The starting design was a nanobody of 121 residues, set against an HTH iclR-type domain-containing protein, or possibly one domain of it. Domains of this family typically bind DNA. Every structure and every outcome below was computed, not measured: a variant rose or fell by how a structure prediction model scored its interface, and whether any of these designs really binds is unknown. Residues are numbered straight along each chain as shown, not by an antibody scheme.

Target sequence: MNWLDRLSVRELRALRFLREKPQGASLKEISDSLGIPPSSAHGLMQKLLALNLVDKNGQGKYYLTKAGEQVLEKIGAIITG
Starting design: EVQLVESGGGTVQPGGSLRLSCEVSGTIPSVLGYGWDRQAPGKQRELVATINNKGRTKYADSVKGRFAISRDKDKNTVYLEMNNLKPEDTAVYYCDVLSIDYETETYLLSWGQGTQVTVSS

In silico complex, binder last:
Amino acid sequence: MNWLDRLSVRELRALRFLREKPQGASLKEISDSLGIPPSSAHGLMQKLLALNLVDKNGQGKYYLTKAGEQVLEKIGAIITG
Amino acid sequence: EVQLVESGGGTVQPGGSLRLSCEVSGTIPSVLGYGWDRQAPGKQRELVATINNKGRTKYADSVKGRFAISRDKDKNTVYLEMNNLKPEDTAVYYCDVLSIDYETETYLLSWGQGTQVTVSS
Repeated sequence: MNWLDRLSVRELRALRFLREKPQGASLKEISDSLGIPPSSAHGLMQKLLALNLVDKNGQGKYYLTKAGEQVLEKIGAIITG
Repeated sequence: EVQLVESGGGTVQPGGSLRLSCEVSGTIPSVLGYGWDRQAPGKQRELVATINNKGRTKYADSVKGRFAISRDKDKNTVYLEMNNLKPEDTAVYYCDVLSIDYETETYLLSWGQGTQVTVSS
């Protein structure tokens, strides 16, 4: 089964933001960076958690998993190629 | 719906060559490019090579100069020519396609079942 079947452009932007945050980012930081309401950022993160592309630490910060990093590498290599 | 079928894997001695093929079928709205990944036992899946819809290629450092990705537009087939194979190239190799549905603003990455390549010392 694919580790990525369908990923929206907004979800990709969230992953790119988190790549720049090795210690993780709060929901507020994600909401502010993407210019979306906190409720929308929460829903976005819930989907990315379910896909195992991000994880959440005990302080409520979101960070990329290795699977999330691999998705960004593959998509980036093809798009920028 | 898109389907990818990899073939051409097998067992070869070090220094040998293999040519992998990937037949792509089904409905694909807007293709951005194709690629090959591999996964060895106990290791993470890694990018091997990509070719975009303009024909530009990229390679992992570990395979540069030995592997070549190419595409046959007439047969809708993607190839990976693998030369001077080494034991560390042993892995399951996966072909993939990246497309975008502009109407739903969604990327679609599809990949096949994979084909085994074994380089025995």

The design sat against two parts of the target: the strand near its N-terminus (W3 to S8) and the helix near its C-terminus (K66 to I79). The long CDR3 did most of the work. Binder residues E105, Y107 and L109 formed backbone-to-backbone hydrogen bonds with target V9, L7 and D5, and the Y107 side chain rested on V9, L12 and I79. Also in CDR3, L98 covered I75 and I78, while D96 formed a salt bridge with K74. Framework residue D37 made a second salt bridge to that lysine. CDR2 contributed T50 against I78, R56 against G81, and K58 near the end of the helix. This design was the first reference.

The first variant combined G35R in CDR1 with L109I in CDR3. It scored far below the reference, and the model could not place it with confidence, so its new contacts cannot be read. G35 had only brushed target K74, while L109 had lain against W3 and K74 and paired with D5 through its backbone. One possible reason is charge: arginine at 35 would bring a positive group towards a lysine. The reference stayed as it was.

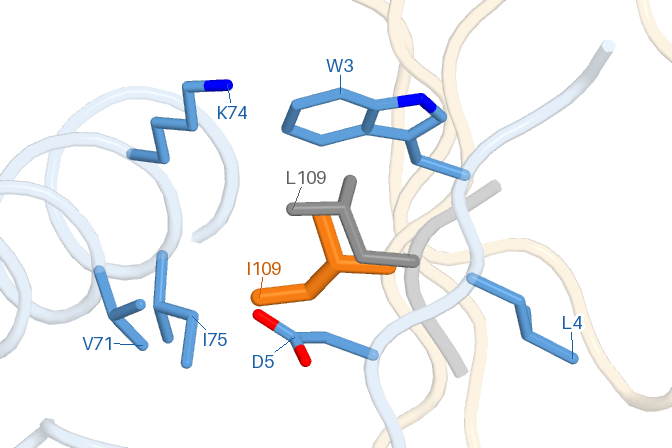
Binder mutation L109I, with the old side chain in gray, the new one in orange and target residues including W3, D5 and K74 in blue. Here and below, any dashes link polar atoms that lie close in one sampled model; only those that persist from model to model count as bonds in the text.

The next variant carried L32F in CDR1 and T50D in CDR2. It was a far poorer predicted binder than the reference, again without a trustworthy pose. L32 had touched I78 and I79 only lightly, and T50 had sat on I78. Aspartate would put a negative charge beside a greasy isoleucine, which may have cost the design, though L32F could also have contributed. Neither mutation was kept.

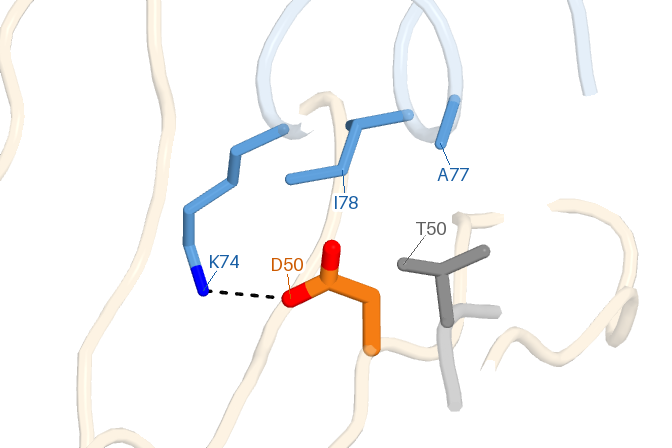
Binder mutation T50D, shown with target residues K74, A77 and I78.

T50Y was then paired with Y107I, in CDR2 and CDR3. The result fell far short of the reference, and the interface was no longer confidently predicted. In the reference, Y107 spread over V9, L12 and I79 and held L7 through its backbone. Isoleucine has no aromatic ring to cover those three residues, a likely but unproven cause, since T50 had changed as well. The reference was unchanged.

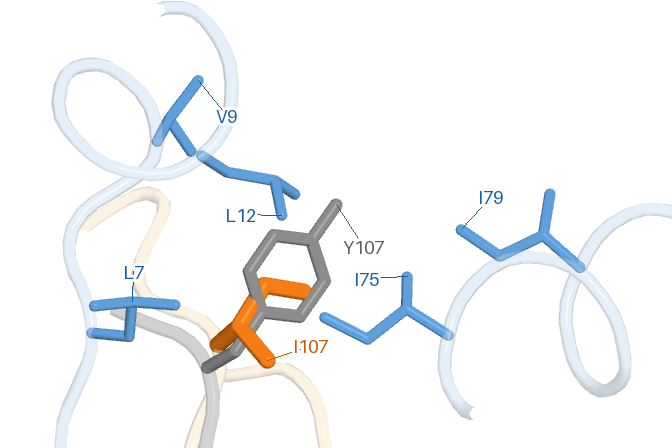
Binder mutation Y107I, shown with target residues L7, V9, L12, I75 and I79.

Another variant joined two CDR3 mutations, I100L and Y107H. Its score was far lower than the reference's, with no reliable placement on the target. I100 had made no steady contact with the target, whereas Y107 had its backbone bond to L7 and its hydrophobic neighbors. Histidine is smaller and more polar than tyrosine, so it may have suited that greasy patch less well. Both mutations were dropped.

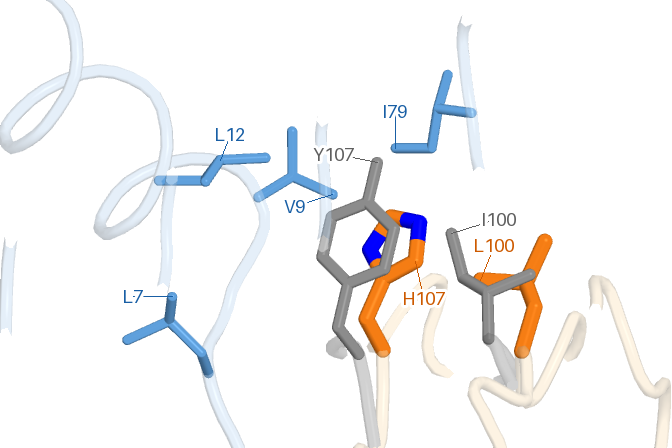
Binder mutations Y107H and I100L, laid onto the earlier design's pose, with target residues L7, V9, L12 and I79.

Two CDR2 mutations came next, T50W and N52M. Together they scored far below the reference, and the pose was lost. T50 had rested on I78, and N52 had only grazed I78 and G81. Tryptophan is much larger than threonine and may not have fitted against the helix, but the pair does not show which mutation did the damage. The design went forward without either.

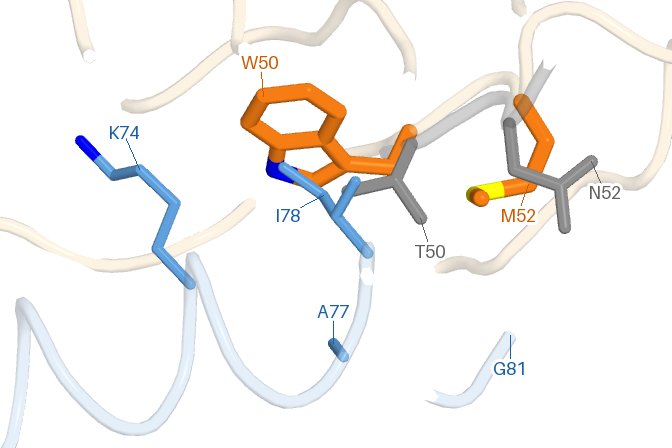
Binder mutations T50W and N52M, shown with target residues K74, A77, I78 and G81.

G33S in CDR1 was combined with D96Y in CDR3. This variant was a far poorer predicted binder, and its contacts could not be assigned. G33 had barely met I78, but D96 had both packed against K74 and formed a salt bridge with it. Tyrosine carries no negative charge, so losing that attraction is the plainest explanation, with G33S still a possible contributor. The reference kept G33 and D96.

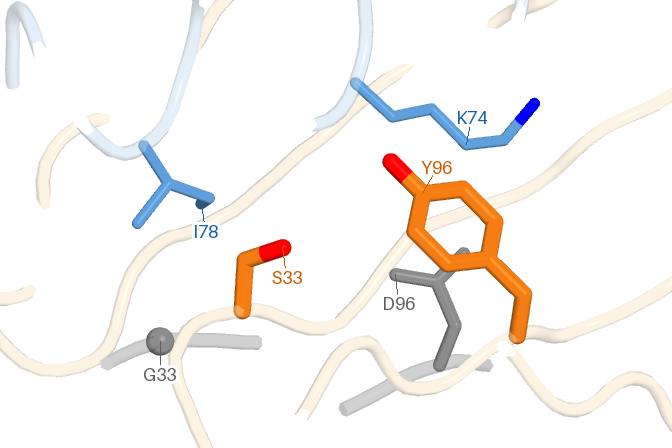
Binder mutations D96Y and G33S, shown with target residues K74 and I78.

L98F and Y107F altered two CDR3 side chains that faced the hydrophobic surface. The variant scored plainly below the reference, and no confident pose came with it. L98 had covered I75 and I78, and Y107 had covered V9, L12 and I79. Phenylalanine at 107 keeps the ring and loses only the hydroxyl, for which no target contact was recorded, so the contacts do not explain the drop. Leucine and tyrosine were retained.

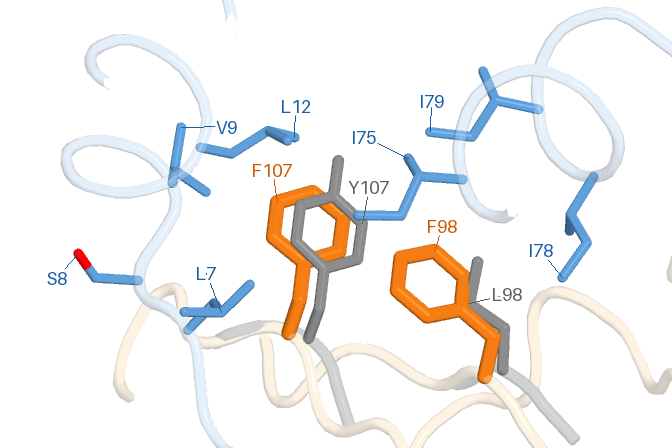
Binder mutations Y107F and L98F, shown with target residues including V9, L12, I75, I78 and I79.

The following variant held G35N in CDR1 and L108I in CDR3. It was a better predicted binder than the reference, and both mutations were carried forward. G35 had hardly reached K74; N35 used its side chain to hydrogen bond to the backbone of K74 and also lay against I78. At 108, isoleucine kept the contact with R6 that leucine had made. Elsewhere, binder W111 gained a backbone pairing with W3 and a contact with D5 but left N2, the backbone of binder V2 bonded to N2, and R45 moved off W3. The new asparagine contacts may account for the gain, although the two mutations were not separated.

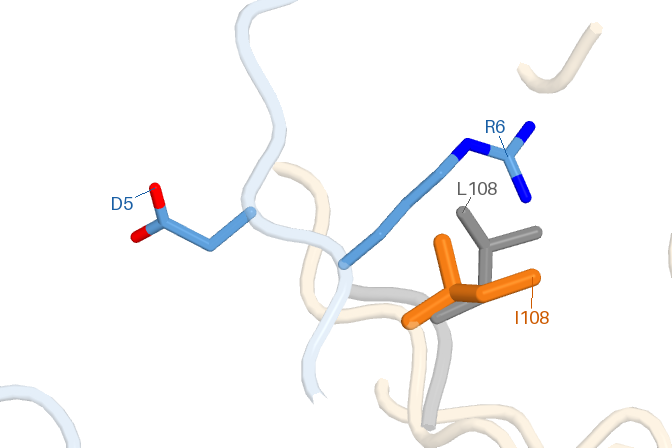
Binder mutation L108I, shown with target residues D5 and R6.

On this new reference, T50A was tried with Y107W. The pair scored far below it and left no pose to interpret. T50 was by then resting on A77 as well as I78, and Y107 still covered V9, L12 and I79 while pairing with L7. Tryptophan keeps an aromatic character but is bulkier than tyrosine, and may have been too large for the space. Alanine's share of the loss is unknown. Neither mutation was adopted.

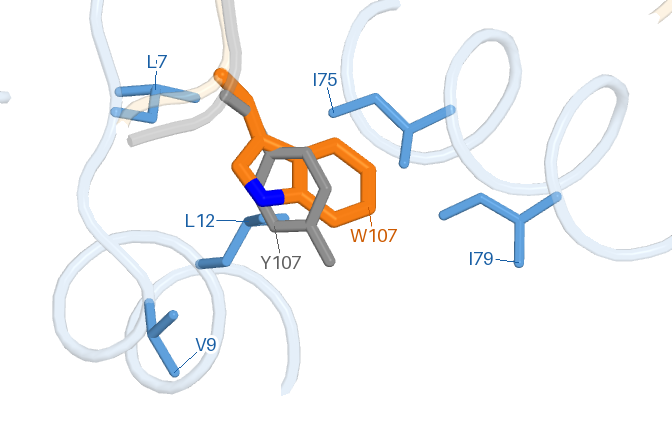
Binder mutation Y107W, shown with target residues L7, V9, L12, I75 and I79.

R56H in CDR2 was tested alongside E105Y in CDR3. The score was about level with the reference, so the reference stood. R56 had packed on G81 and hydrogen bonded to its backbone; H56 had no steady contact with the target. Tyrosine at 105 kept the backbone pairing with V9 that glutamate had made. That pairing does not depend on the side chain, which may be why the change at 105 was tolerated.

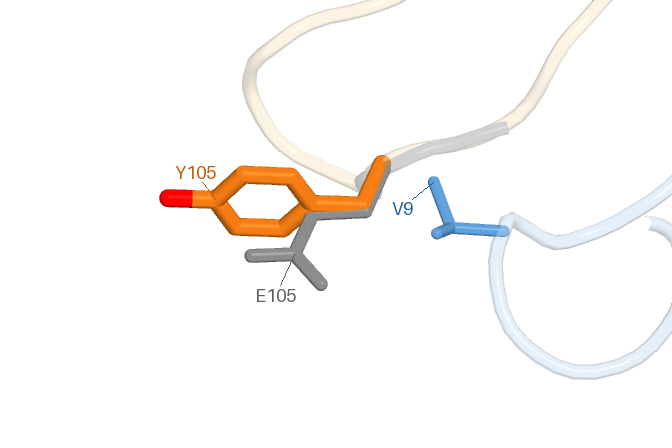
Binder mutation E105Y, shown with target residue V9.

K58R in CDR2 was joined to L98I in CDR3. This variant scored plainly lower than the reference, though its pose remained readable. R58 preserved the side-chain hydrogen bond to the backbone of T80 that K58 had made. I98 still met I75 and I78 and added K74, but gave up I79, while N35 lost its hydrogen bond to K74 and L109 its packing there. Isoleucine has a different shape from leucine and may have settled less well. The reference kept K58 and L98.

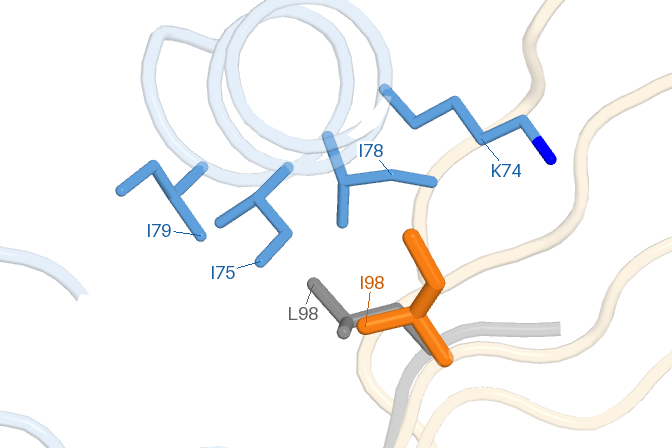
Binder mutation L98I, shown with target residues K74, I75, I78 and I79.

G33F in CDR1 was coupled with I108N in CDR3. The outcome was far worse than the reference, with the predicted interface no longer dependable. G33 had just brushed I78, and I108 had packed on R6. A large ring in place of a glycine, which has no side chain, may have crowded the helix, but I108N could have hurt too. Both were set aside.

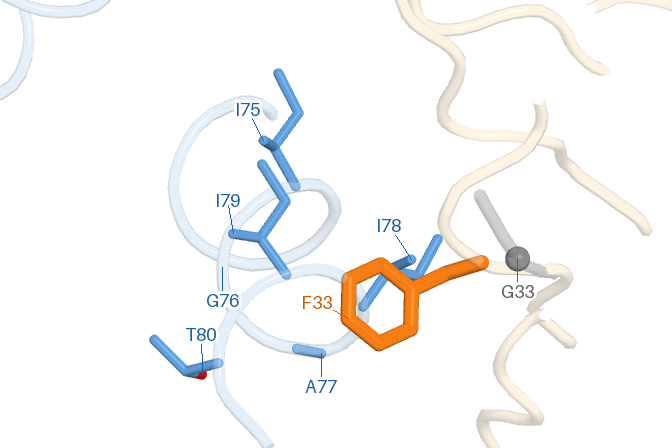
Binder mutation G33F, laid onto the earlier design's pose, with target residues including I75, A77, I78 and I79.

K58R returned, this time with Y107S. The variant was a far poorer predicted binder and had no confident pose. K58 had been bonded to the backbone of T80, and Y107 had its usual place over V9, L12 and I79. Serine is small and polar and could not cover those residues, which probably mattered, though the pair leaves room for doubt. The reference did not change.

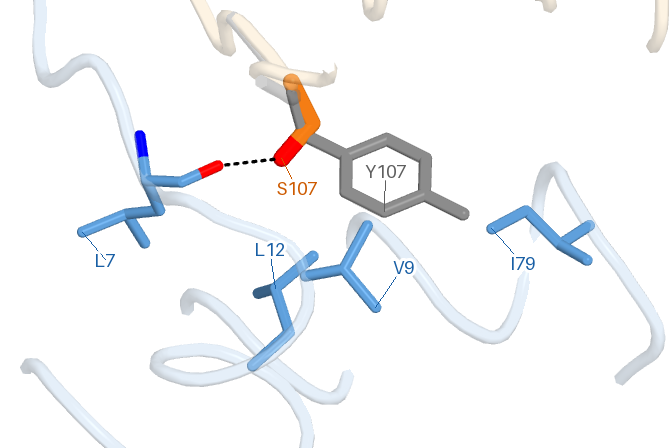
Binder mutation Y107S, shown with target residues L7, V9, L12 and I79.

L98F was tried with I108L, which restored the starting design's leucine at 108. The pair scored far below the reference, and its contacts could not be read. L98 had been lying on I75, I78 and I79, and I108 on R6. Phenylalanine is bulkier than leucine and may have fitted the isoleucines less well, but this variant cannot separate the two positions. L98 and I108 stayed.

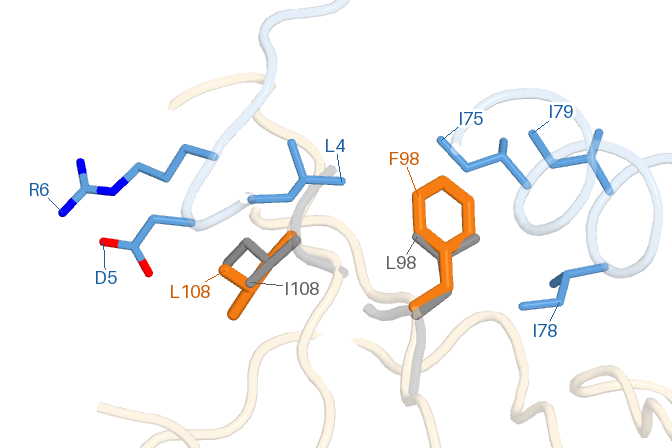
Binder mutations L98F and I108L, shown with target residues including R6, I75, I78 and I79.

I100F and D101E were neighboring CDR3 mutations at positions where the reference had no steady target contact. Together they scored above the reference, and both were carried forward. F100 now packed on V9, and E101 formed a salt bridge with R6. Glutamate has the same charge as aspartate on a longer side chain, which may have let it reach the arginine. How much each mutation added is not known.

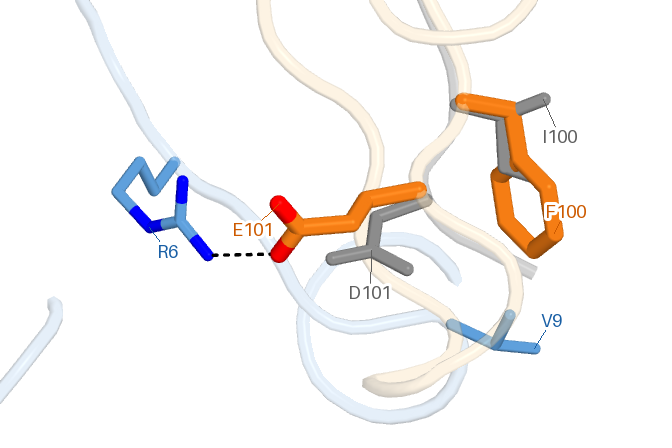
Binder mutations D101E and I100F, shown with target residues R6 and V9.

L32R in CDR1 was then combined with L98F in CDR3. The variant scored far below the reference, yet it kept a readable pose. R32 touched only I78, and lightly, where L32 had also grazed I79; F98 still packed on I75 and I78. N35 lost its hydrogen bond to K74 and its contact with I78, packing on K74 instead, and T50 came away from I78. L47 gained packing on K74, and N52 a side-chain hydrogen bond to the backbone of I78. The lost contacts may have contributed, but they do not clearly explain so large a fall. Neither mutation was kept.

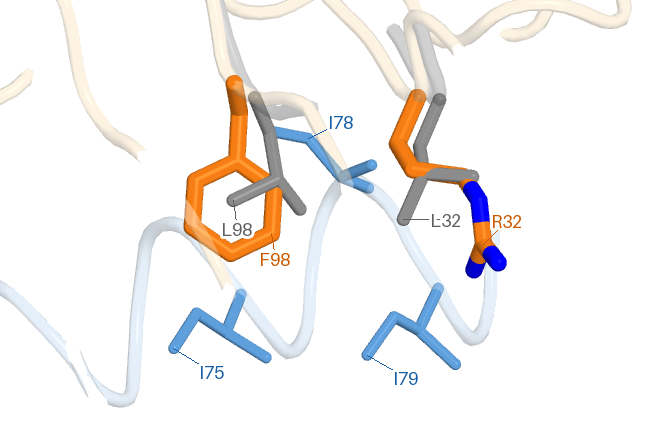
Binder mutations L98F and L32R, shown with target residues I75, I78 and I79.

E103D and S110M, both in CDR3, formed the next pair. This variant was a better predicted binder than the reference, and it became the new one. Position 103 had no steady target contact before or after. S110 had only skimmed W3 and L4, while M110 packed on N2 and L4. A longer, hydrophobic side chain covering more of the strand is a reasonable explanation, though E103D was not tested apart.

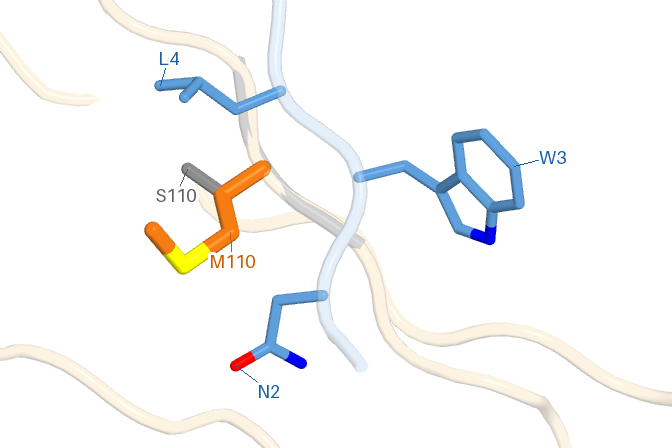
Binder mutation S110M, shown with target residues N2, W3 and L4.

R56W in CDR2 was paired with L98Y in CDR3. It fell far below the reference despite a readable pose. W56 still packed on G81 but lost the arginine's hydrogen bond to the backbone there. Y98 met K74, I75 and I78 but no longer I79. N35 lost its bond to K74, L109 its contact with K74, and M110 its contact with N2. N52 gained contacts with I78, and the backbone of R45 a hydrogen bond to Q70. Tyrosine's added bulk and polarity may have suited the isoleucines poorly, with R56W a second possible cause. Both mutations were rejected.

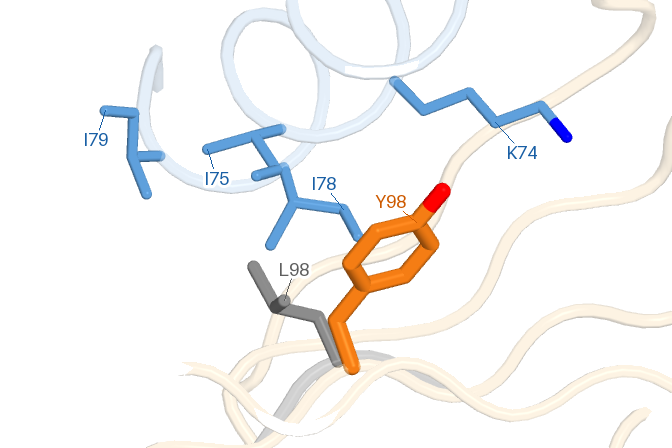
Binder mutation L98Y, shown with target residues K74, I75, I78 and I79.

The overall best was therefore the reference carrying G35N, L108I, I100F, D101E, E103D and S110M, which scored far above the starting design and had a confidently predicted interface.

Final design: EVQLVESGGGTVQPGGSLRLSCEVSGTIPSVLGYNWDRQAPGKQRELVATINNKGRTKYADSVKGRFAISRDKDKNTVYLEMNNLKPEDTAVYYCDVLSFEYDTETYILMWGQGTQVTVSS

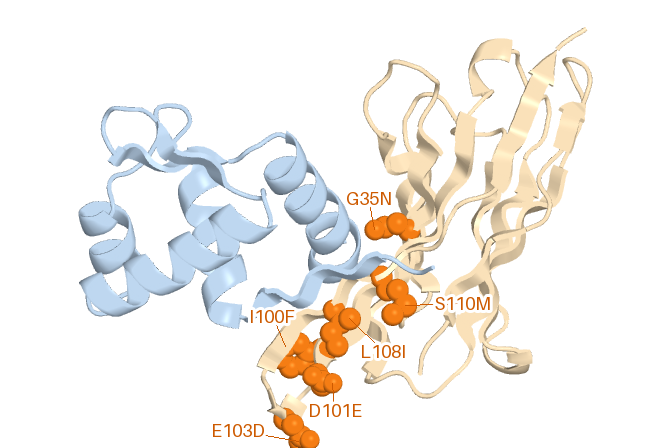
The whole final complex, with the target in pale blue, the binder in pale orange and the side chains that differ from the starting design as orange spheres.

What the predictions favored was a CDR3 that ran along the target's N-terminal strand through backbone pairing at 105, 107 and 109, with hydrophobic side chains reaching the helix. Position 107 appeared to want tyrosine over V9, L12 and I79: isoleucine, histidine, phenylalanine, tryptophan and serine all came with losses, though always beside another mutation. Position 98 appeared to want leucine on I75, I78 and I79, since phenylalanine, isoleucine and tyrosine each came in variants that lost ground. At 109, leucine was the safer choice, isoleucine having failed only alongside G35R.

K74 called for negative charge nearby, as D96 and D37 supplied, and D96Y was part of a large loss. Asparagine suited 35, where it could bond to the backbone of K74, whereas arginine there was in a failed pair. Threonine was favored at 50; aspartate, tyrosine, tryptophan and alanine all appeared in poor variants, so neither charge nor bulk has support there. Glycine at 33 and leucine at 32 were also best left alone, on evidence that is equally mixed.

Towards the strand, the predictions favored phenylalanine at 100 near V9, glutamate at 101 for R6, isoleucine at 108 and methionine at 110 over N2 and L4, although each arrived with a partner. Positions 56 and 105 looked more forgiving, as histidine and tyrosine there together left the score about level, but tryptophan at 56 came with a large loss. The next designs would do well to keep the tyrosine, the leucine at 98 and the acids facing K74, and to test single mutations where pairs have left the cause open.